Q: The target is a cell surface protein from Fructobacillus tropaeoli, possibly just one domain of it: MGQSLFRGAVSVQEGVDKTNQALQKIDAVYRTGPSLLTQQVAVRNTAANDLNTVNSVISGDDTLSTGEISNLDGLMDQYKANFVTAVQAAQSADEMNQALADFHTNLIKISNQHTKYNLVHQLQQSATDTMTAIENDPTLSASSEQE

The starting design is a 66-residue minibinder: SRSRALDIDPEEIMEMVEEVVDEALSVDDDDDDEAFIFLLRYLNILLKILPEIKRELQERKRRRRR

Predicted structure:
Amino acid sequence: MGQSLFRGAVSVQEGVDKTNQALQKIDAVYRTGPSLLTQQVAVRNTAANDLNTVNSVISGDDTLSTGEISNLDGLMDQYKANFVTAVQAAQSADEMNQALADFHTNLIKISNQHTKYNLVHQLQQSATDTMTAIENDPTLSASSEQE
Amino acid sequence: SRSRALDIDPEEIMEMVEEVVDEALSVDDDDDDEAFIFLLRYLNILLKILPEIKRELQERKRRRRR
Repeated sequence: MGQSLFRGAVSVQEGVDKTNQALQKIDAVYRTGPSLLTQQVAVRNTAANDLNTVNSVISGDDTLSTGEISNLDGLMDQYKANFVTAVQAAQSADEMNQALADFHTNLIKISNQHTKYNLVHQLQQSATDTMTAIENDPTLSASSEQE
Repeated sequence: SRSRALDIDPEEIMEMVEEVVDEALSVDDDDDDEAFIFLLRYLNILLKILPEIKRELQERKRRRRR
């Protein structure tokens, strides 16, 4: 390869420049191919571990209703499918890293929805406790009646 | 406690809490993450306020014990 390119050159300097350019292109192709496969495996493994972590948190929360669990599971299934599609379409390490970043952003949405369910449950319990305290306080009932 | 500015109506606050809970349960996290994060912060603030309301009701019975 390099000897053929060098013999085709118009001058010695041009022959050296063309040979170096060809070697750089060959080296770039050789280095990116194995790295891209390795990167795909890495992002898929990271996403799988992140999913397992999120699934463990949700399944370990005994306060969630069946409907709430079903909603969170549906979001997980959708975001997993989106991630797989993006990784399969990716043509560079940067695109694979972006697919993983988008997946992490989507997992945060699941965490936020789960947090919403927990906050709502706590508010409902606190509201019930407070209203019970109001109903059991005769000074409030007597004051309201006198108005 | 002496003025109308300090007279908190617990029933109005509890009604507001119930309305916020009903609205929160009807909202899913979509493409507007900022609005959803604001909702979560608002729920957390309400959760911190409710013990204060309960404490105020208990103190009304003592006529400010001061």

How does it sit on the target?

A: Every structure and binding effect here comes from modeling, not measurement. In the binder's first helix, M14, V17 and V21 cover the target's V120, Q124, A127 and M131. The backbone at A24 and V27 hydrogen-bonds to the target's K116, and the loop residue D29 rests against K109. The binder's second helix lays F36, L40, L43, L47, L50 and L57 along the target from N112 to L140.

Q: The binder's K61, late in the second helix, only grazes the target's D137 and T139. What does K61R do?

A: Predicted binding is essentially unchanged. Arginine keeps the charge and lies against the target's L140, apparently to little benefit, so the starting design stays.

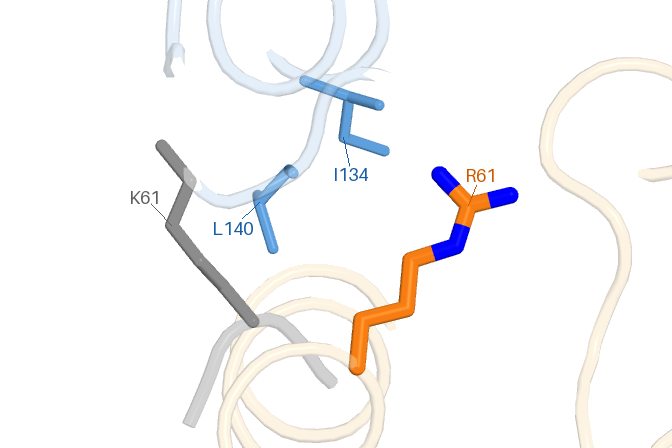
K61R by the target's I134 and L140, with the old binder laid onto the new pose, the old side chain gray, the new one orange and target residues blue. Throughout, dashed lines are the polar contacts of just the one model drawn; the text goes by what most predictions agree on, which may be fewer bonds.

Q: The binder's L47, midway along that helix, sits against the target's Q122 and L123. What about L47Y?

A: It is a poorer predicted binder and is dropped. No reliable pose emerges, so I can only infer that a rigid ring fits badly where leucine sat.

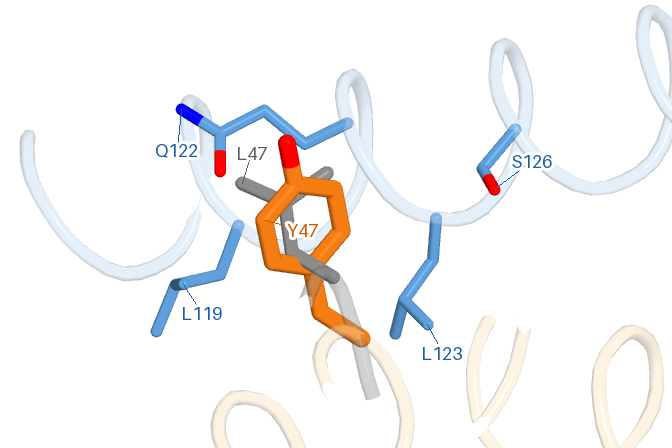
L47Y with the target's L119, Q122, L123 and S126.

Q: Early in the same helix, the binder's F36 lies across the target's N112, Q113 and K116. How does F36N fare?

A: It is predicted to impair binding severely, and the binder's placement becomes uncertain. The ring probably covers the carbon-rich parts of those polar side chains, which a small amide cannot do. F36 stays.

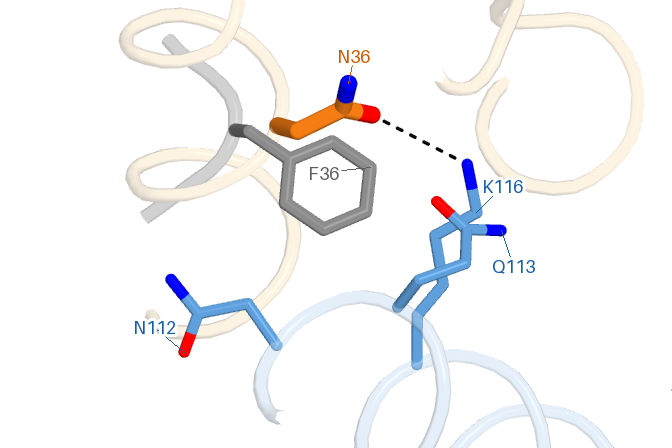
F36N with the target's N112, Q113 and K116.

Q: One design combines D29N, L40I and I53E. The binder's D29 touches the target's K109, L40 contacts N112, T115, K116 and L119, and I53 has no steady partner. What happens?

A: The design is inferior by the score, lacks a dependable pose and is discarded. Removing a negative charge near K109, reshaping residue 40 or charging a hydrophobic position could each be responsible.

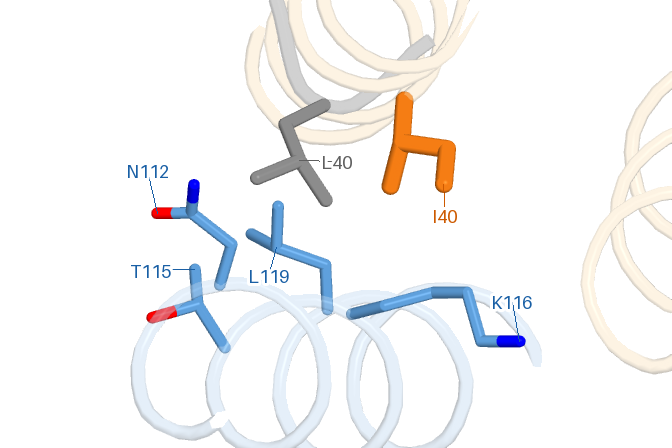
L40I by the target's N112, T115, K116 and L119, with the variant laid onto the earlier design's pose.

Q: The binder's L57, in the second helix, meets the target's I134 and L140. What does L57M change?

A: The score hardly moves, so leucine stays. Methionine keeps I134 but not L140, suggesting some latitude in which hydrophobic side chain sits here.

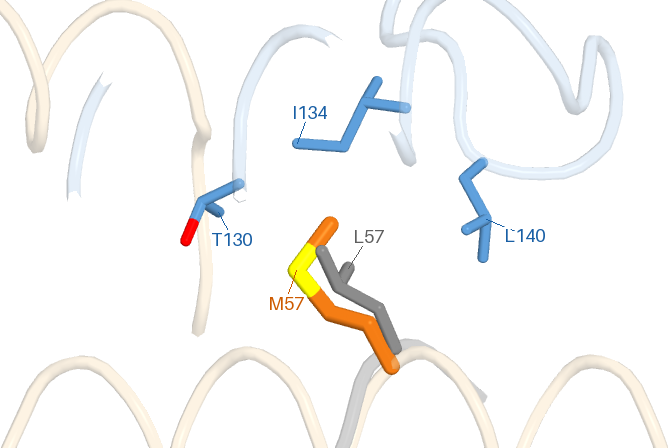
L57M with the target's T130, I134 and L140.

Q: What if the binder's K61, with its faint contacts to the target's D137 and T139, reverses charge through K61D?

A: It is neither a better nor a poorer predicted binder, and is not kept. Aspartate sits against the like-charged D137, and the binder's L43 loses the target's L123. Perhaps water softens the repulsion at this edge.

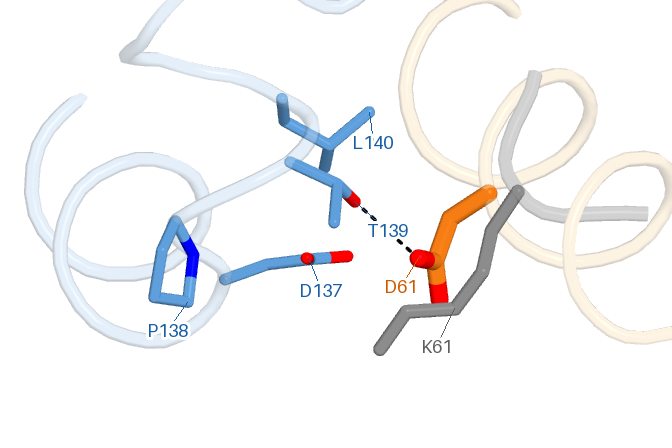
K61D with the target's D137, P138, T139 and L140.

Q: And K61I, which puts a hydrophobic side chain in place of that lightly engaged lysine?

A: Predicted binding stays level, so K61 remains. Isoleucine only brushes the target's I134. With positive, negative and nonpolar residues performing alike, the position seems to contribute little.

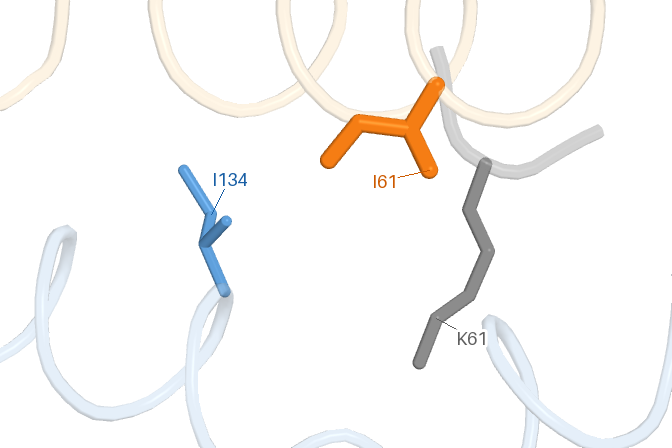
K61I by the target's I134, with the old binder laid onto the new pose.

Q: Back at the binder's L47, against the target's Q122 and L123, what does L47F do?

A: It is a much poorer predicted binder, with no trustworthy pose, and L47 stays. Phenylalanine lacks tyrosine's hydroxyl, so the ring's bulk or shape is the likelier problem in both.

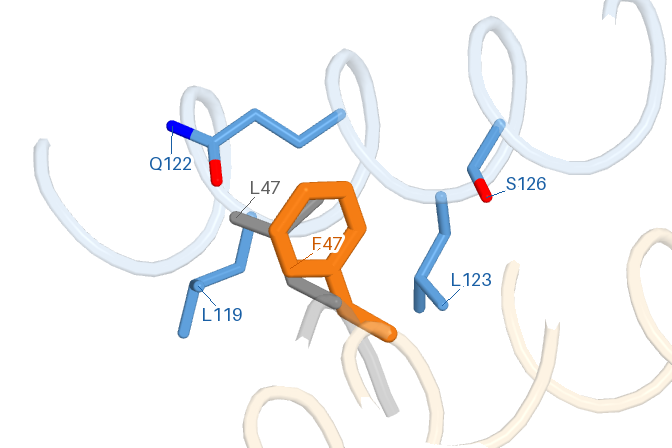
L47F with the target's L119, Q122, L123 and S126.

Q: The binder's N44, in the second helix, hardly reaches the target's L119. What about N44R?

A: It is predicted to improve binding, making this the best design so far. Arginine settles against L119, probably because its long carbon stem can cover the leucine while its charged tip stays in water.

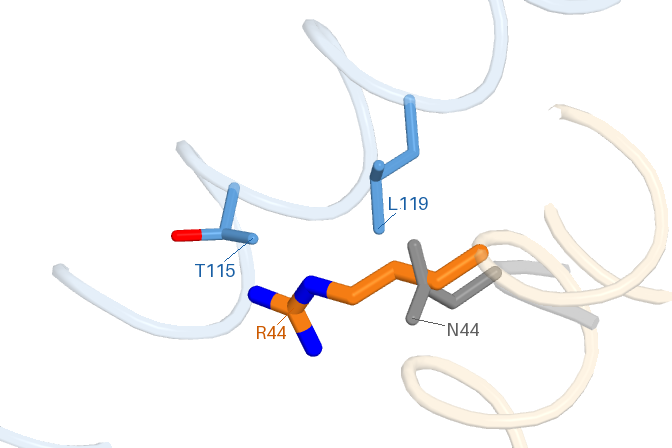
N44R with the target's T115 and L119.

Q: On that background come V27I, F36Q and R65A. The binder's V27 bonds through its backbone to the target's K116, F36 covers N112, Q113 and K116, and R65, in the tail, touches T139. What is the result?

A: The design is inferior by the score and is set aside. I27 keeps the backbone bond, Q36 touches N112 and hydrogen-bonds to Q113, and A65 only skims T139. The binder's L39 gains K116, but L25 loses V120 and D29 loses K109 and N112. Given F36N, I suspect the missing ring, though the mutations are not separated.

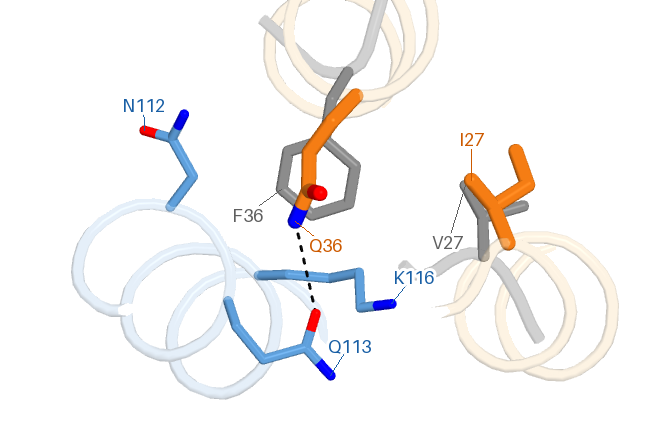
F36Q and V27I with the target's N112, Q113 and K116.

Q: F36H puts a different ring where the binder's phenylalanine meets the target's N112, Q113 and K116. How does it compare?

A: It is far inferior by the score and yields no convincing pose, so F36 stays. Histidine is smaller and more polar, which suggests the site needs a broad nonpolar surface.

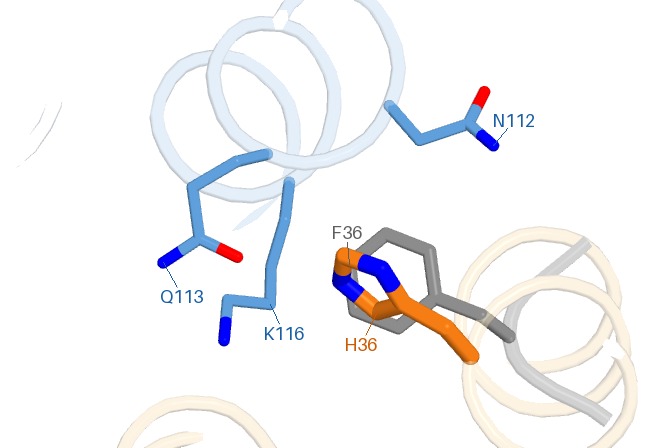
F36H with the target's N112, Q113 and K116.

Q: The binder's Y42, in the second helix, has no lasting contact with the target. What does Y42K do?

A: It gives a better predicted binder, now the best design so far. Lysine makes no steady contact either. Elsewhere, the binder's D30 gains the target's K109 and L43 gains V120, while D28 loses its hydrogen bond to Q113 and D29 loses K109 and N112. These shifts do not clearly explain the gain.

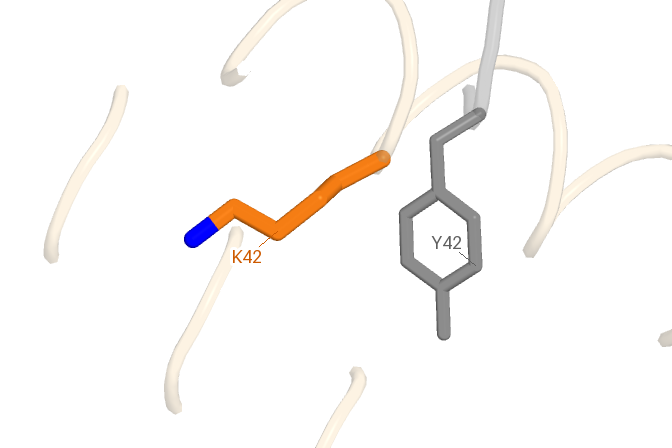
Y42K, with no target residue close enough to be drawn.

Q: What about L40Y, R44K and R62K together? The binder's L40 now touches the target's K116, R44 lies on L119, and R62 has no steady partner.

A: The combination is predicted to impair binding greatly and is dropped. Without a credible pose the cause stays open: tyrosine may bury its hydroxyl unfavorably, or lysine may be a poor substitute for R44.

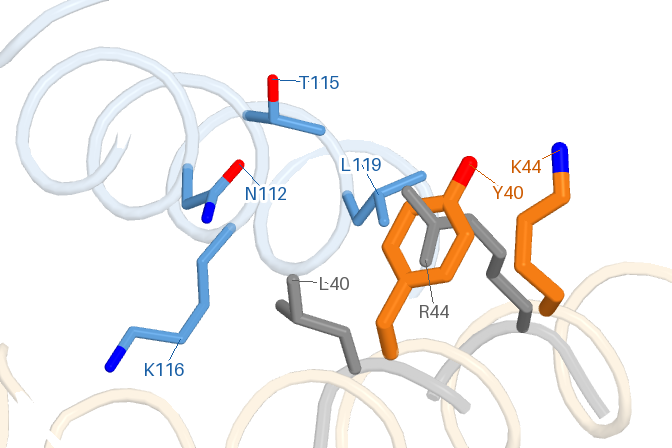
L40Y and R44K with the target's N112, T115, K116 and L119.

Q: Another design carries D29E, L40F and L47I. Beforehand, the binder's D29 grazes the target's L75 and Q113, L40 touches K116, and L47 contacts L119, Q122 and L123. How does it fare?

A: It is superior by the score and becomes the best design so far. The longer E29 rests on L75 and Q113, F40 spans N112, T115, K116 and L119, and I47 keeps leucine's partners. The binder's D30 trades packing on K109 for a salt bridge, and L39 gains K116, while A24 loses its backbone bond and L25 loses V120. Broader coverage at 29 and 40 plausibly helps, but no single mutation can be credited.

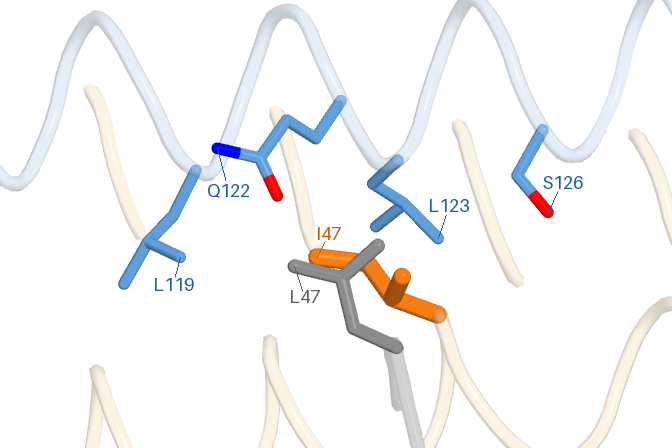
L47I with the target's L119, Q122, L123 and S126.

Q: With the binder's I47 against the target's L119, Q122 and L123, what does I47R do?

A: This is a far poorer predicted binder, so I47 stays. Arginine touches and hydrogen-bonds to Q122 but leaves both leucines, while the binder's L43 gains V120. The polar bond apparently cannot replace hydrophobic packing.

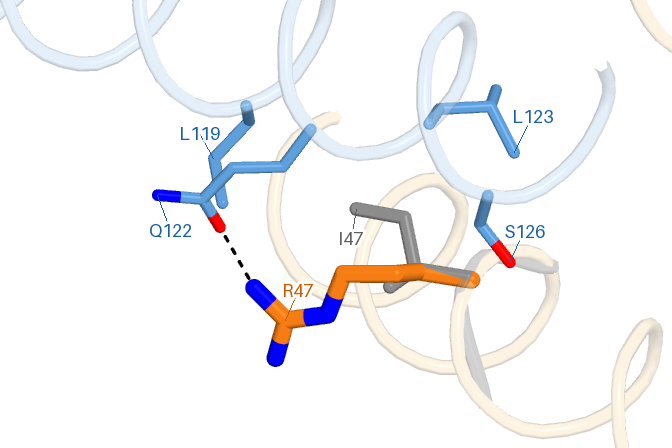
I47R with the target's L119, Q122, L123 and S126.

Q: And I47V, which shortens that isoleucine by one carbon beside the same target residues?

A: It is predicted to impair binding sharply and is not kept. Valine retains Q122 and L123 but misses L119. The binder's loop region also shifts: A24 bonds to K116, L25 meets Y117 and E29 bonds to N112, while V27 loses its bond to Q113 and E29 leaves L75 and Q113. Valine may underfill a site that rings seem to crowd.

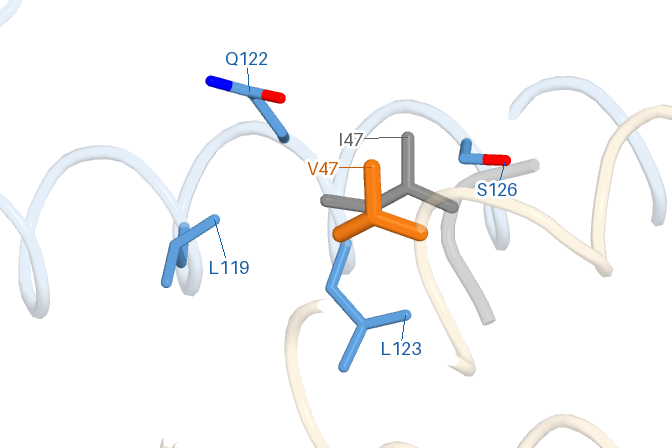
I47V with the target's L119, Q122, L123 and S126.

Q: In the best design so far, the binder's L57 contacts only the target's I134. What does L57M do here?

A: By the score, the two are about equal, and leucine stays. Methionine adds L140 this time. Since neither losing nor gaining that contact matters much, it is probably minor.

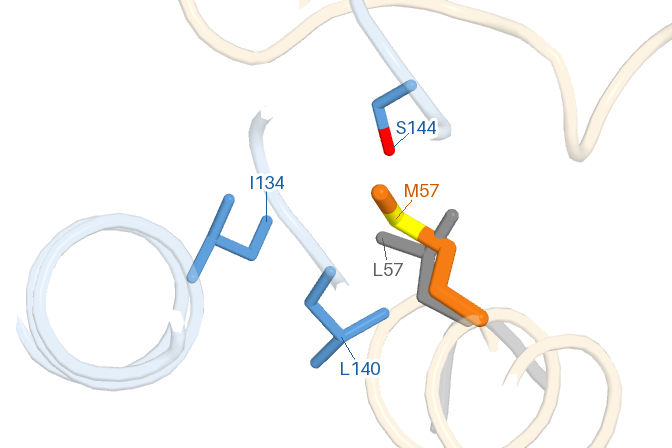
L57M by the target's I134, L140 and S144, with the old binder laid onto the new pose.

Q: The binder's P51, within the second helix, lightly brushes the target's S126 and T130. What about P51Y?

A: The design is a better predicted binder, and the mutation is kept. Tyrosine touches those residues just as lightly. However, the binder's I53 gains T130, K54 moves from A133 to D129, and L57 gains A133, while I47 loses L119. Proline disrupts helical hydrogen bonding, so removing it may let the helix settle differently, whatever the ring itself contributes.

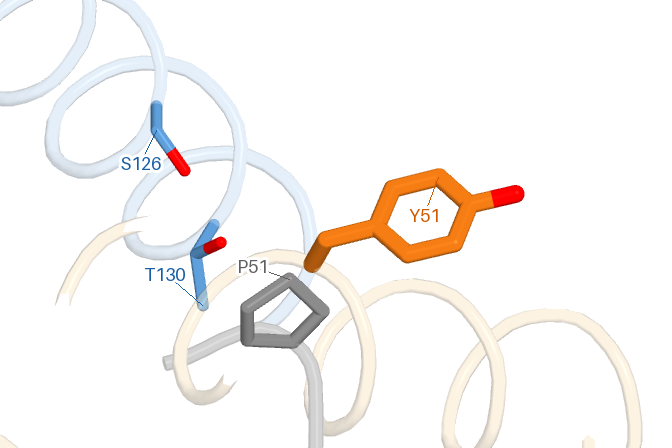
P51Y with the target's S126 and T130.

Q: Which design is best overall?

A: The one carrying D29E, L40F, Y42K, N44R, L47I and P51Y. It is a far better predicted binder than the start, with a confidently modeled interface: SRSRALDIDPEEIMEMVEEVVDEALSVDEDDDDEAFIFLFRKLRILIKILYEIKRELQERKRRRRR

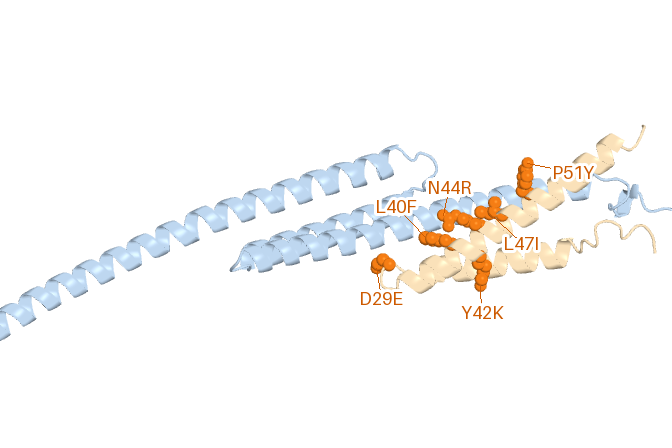
The whole final complex, with the target pale blue, the binder pale orange and side chains that differ from the start as orange spheres.

Q: What does this target want from a binder?

A: The predictions favor a long hydrophobic face along the target's helix from N112 to I134. The binder's M14, V17, V20, V21, L43, L46, L50 and L57 supply much of it, though most are not varied here.

Near the target's N112 and K116, they favor phenylalanine at binder position 36 and, as part of a combination, at 40. Position 47, against Q122 and L123, suits isoleucine or leucine. Arginine is preferred to asparagine at 44, over L119, as are lysine to tyrosine at 42 and tyrosine to proline at 51, the last two probably acting indirectly.

Polar contacts flank this face. The binder's backbone at A24 and V27 bonds to the target's K116, while D30 pairs with K109 and R64 with D137. Position 61 tolerates varied chemistry, and 57 accepts leucine or methionine. The predictions argue against smaller polar residues at 36, and against aromatic rings, arginine or valine at 47.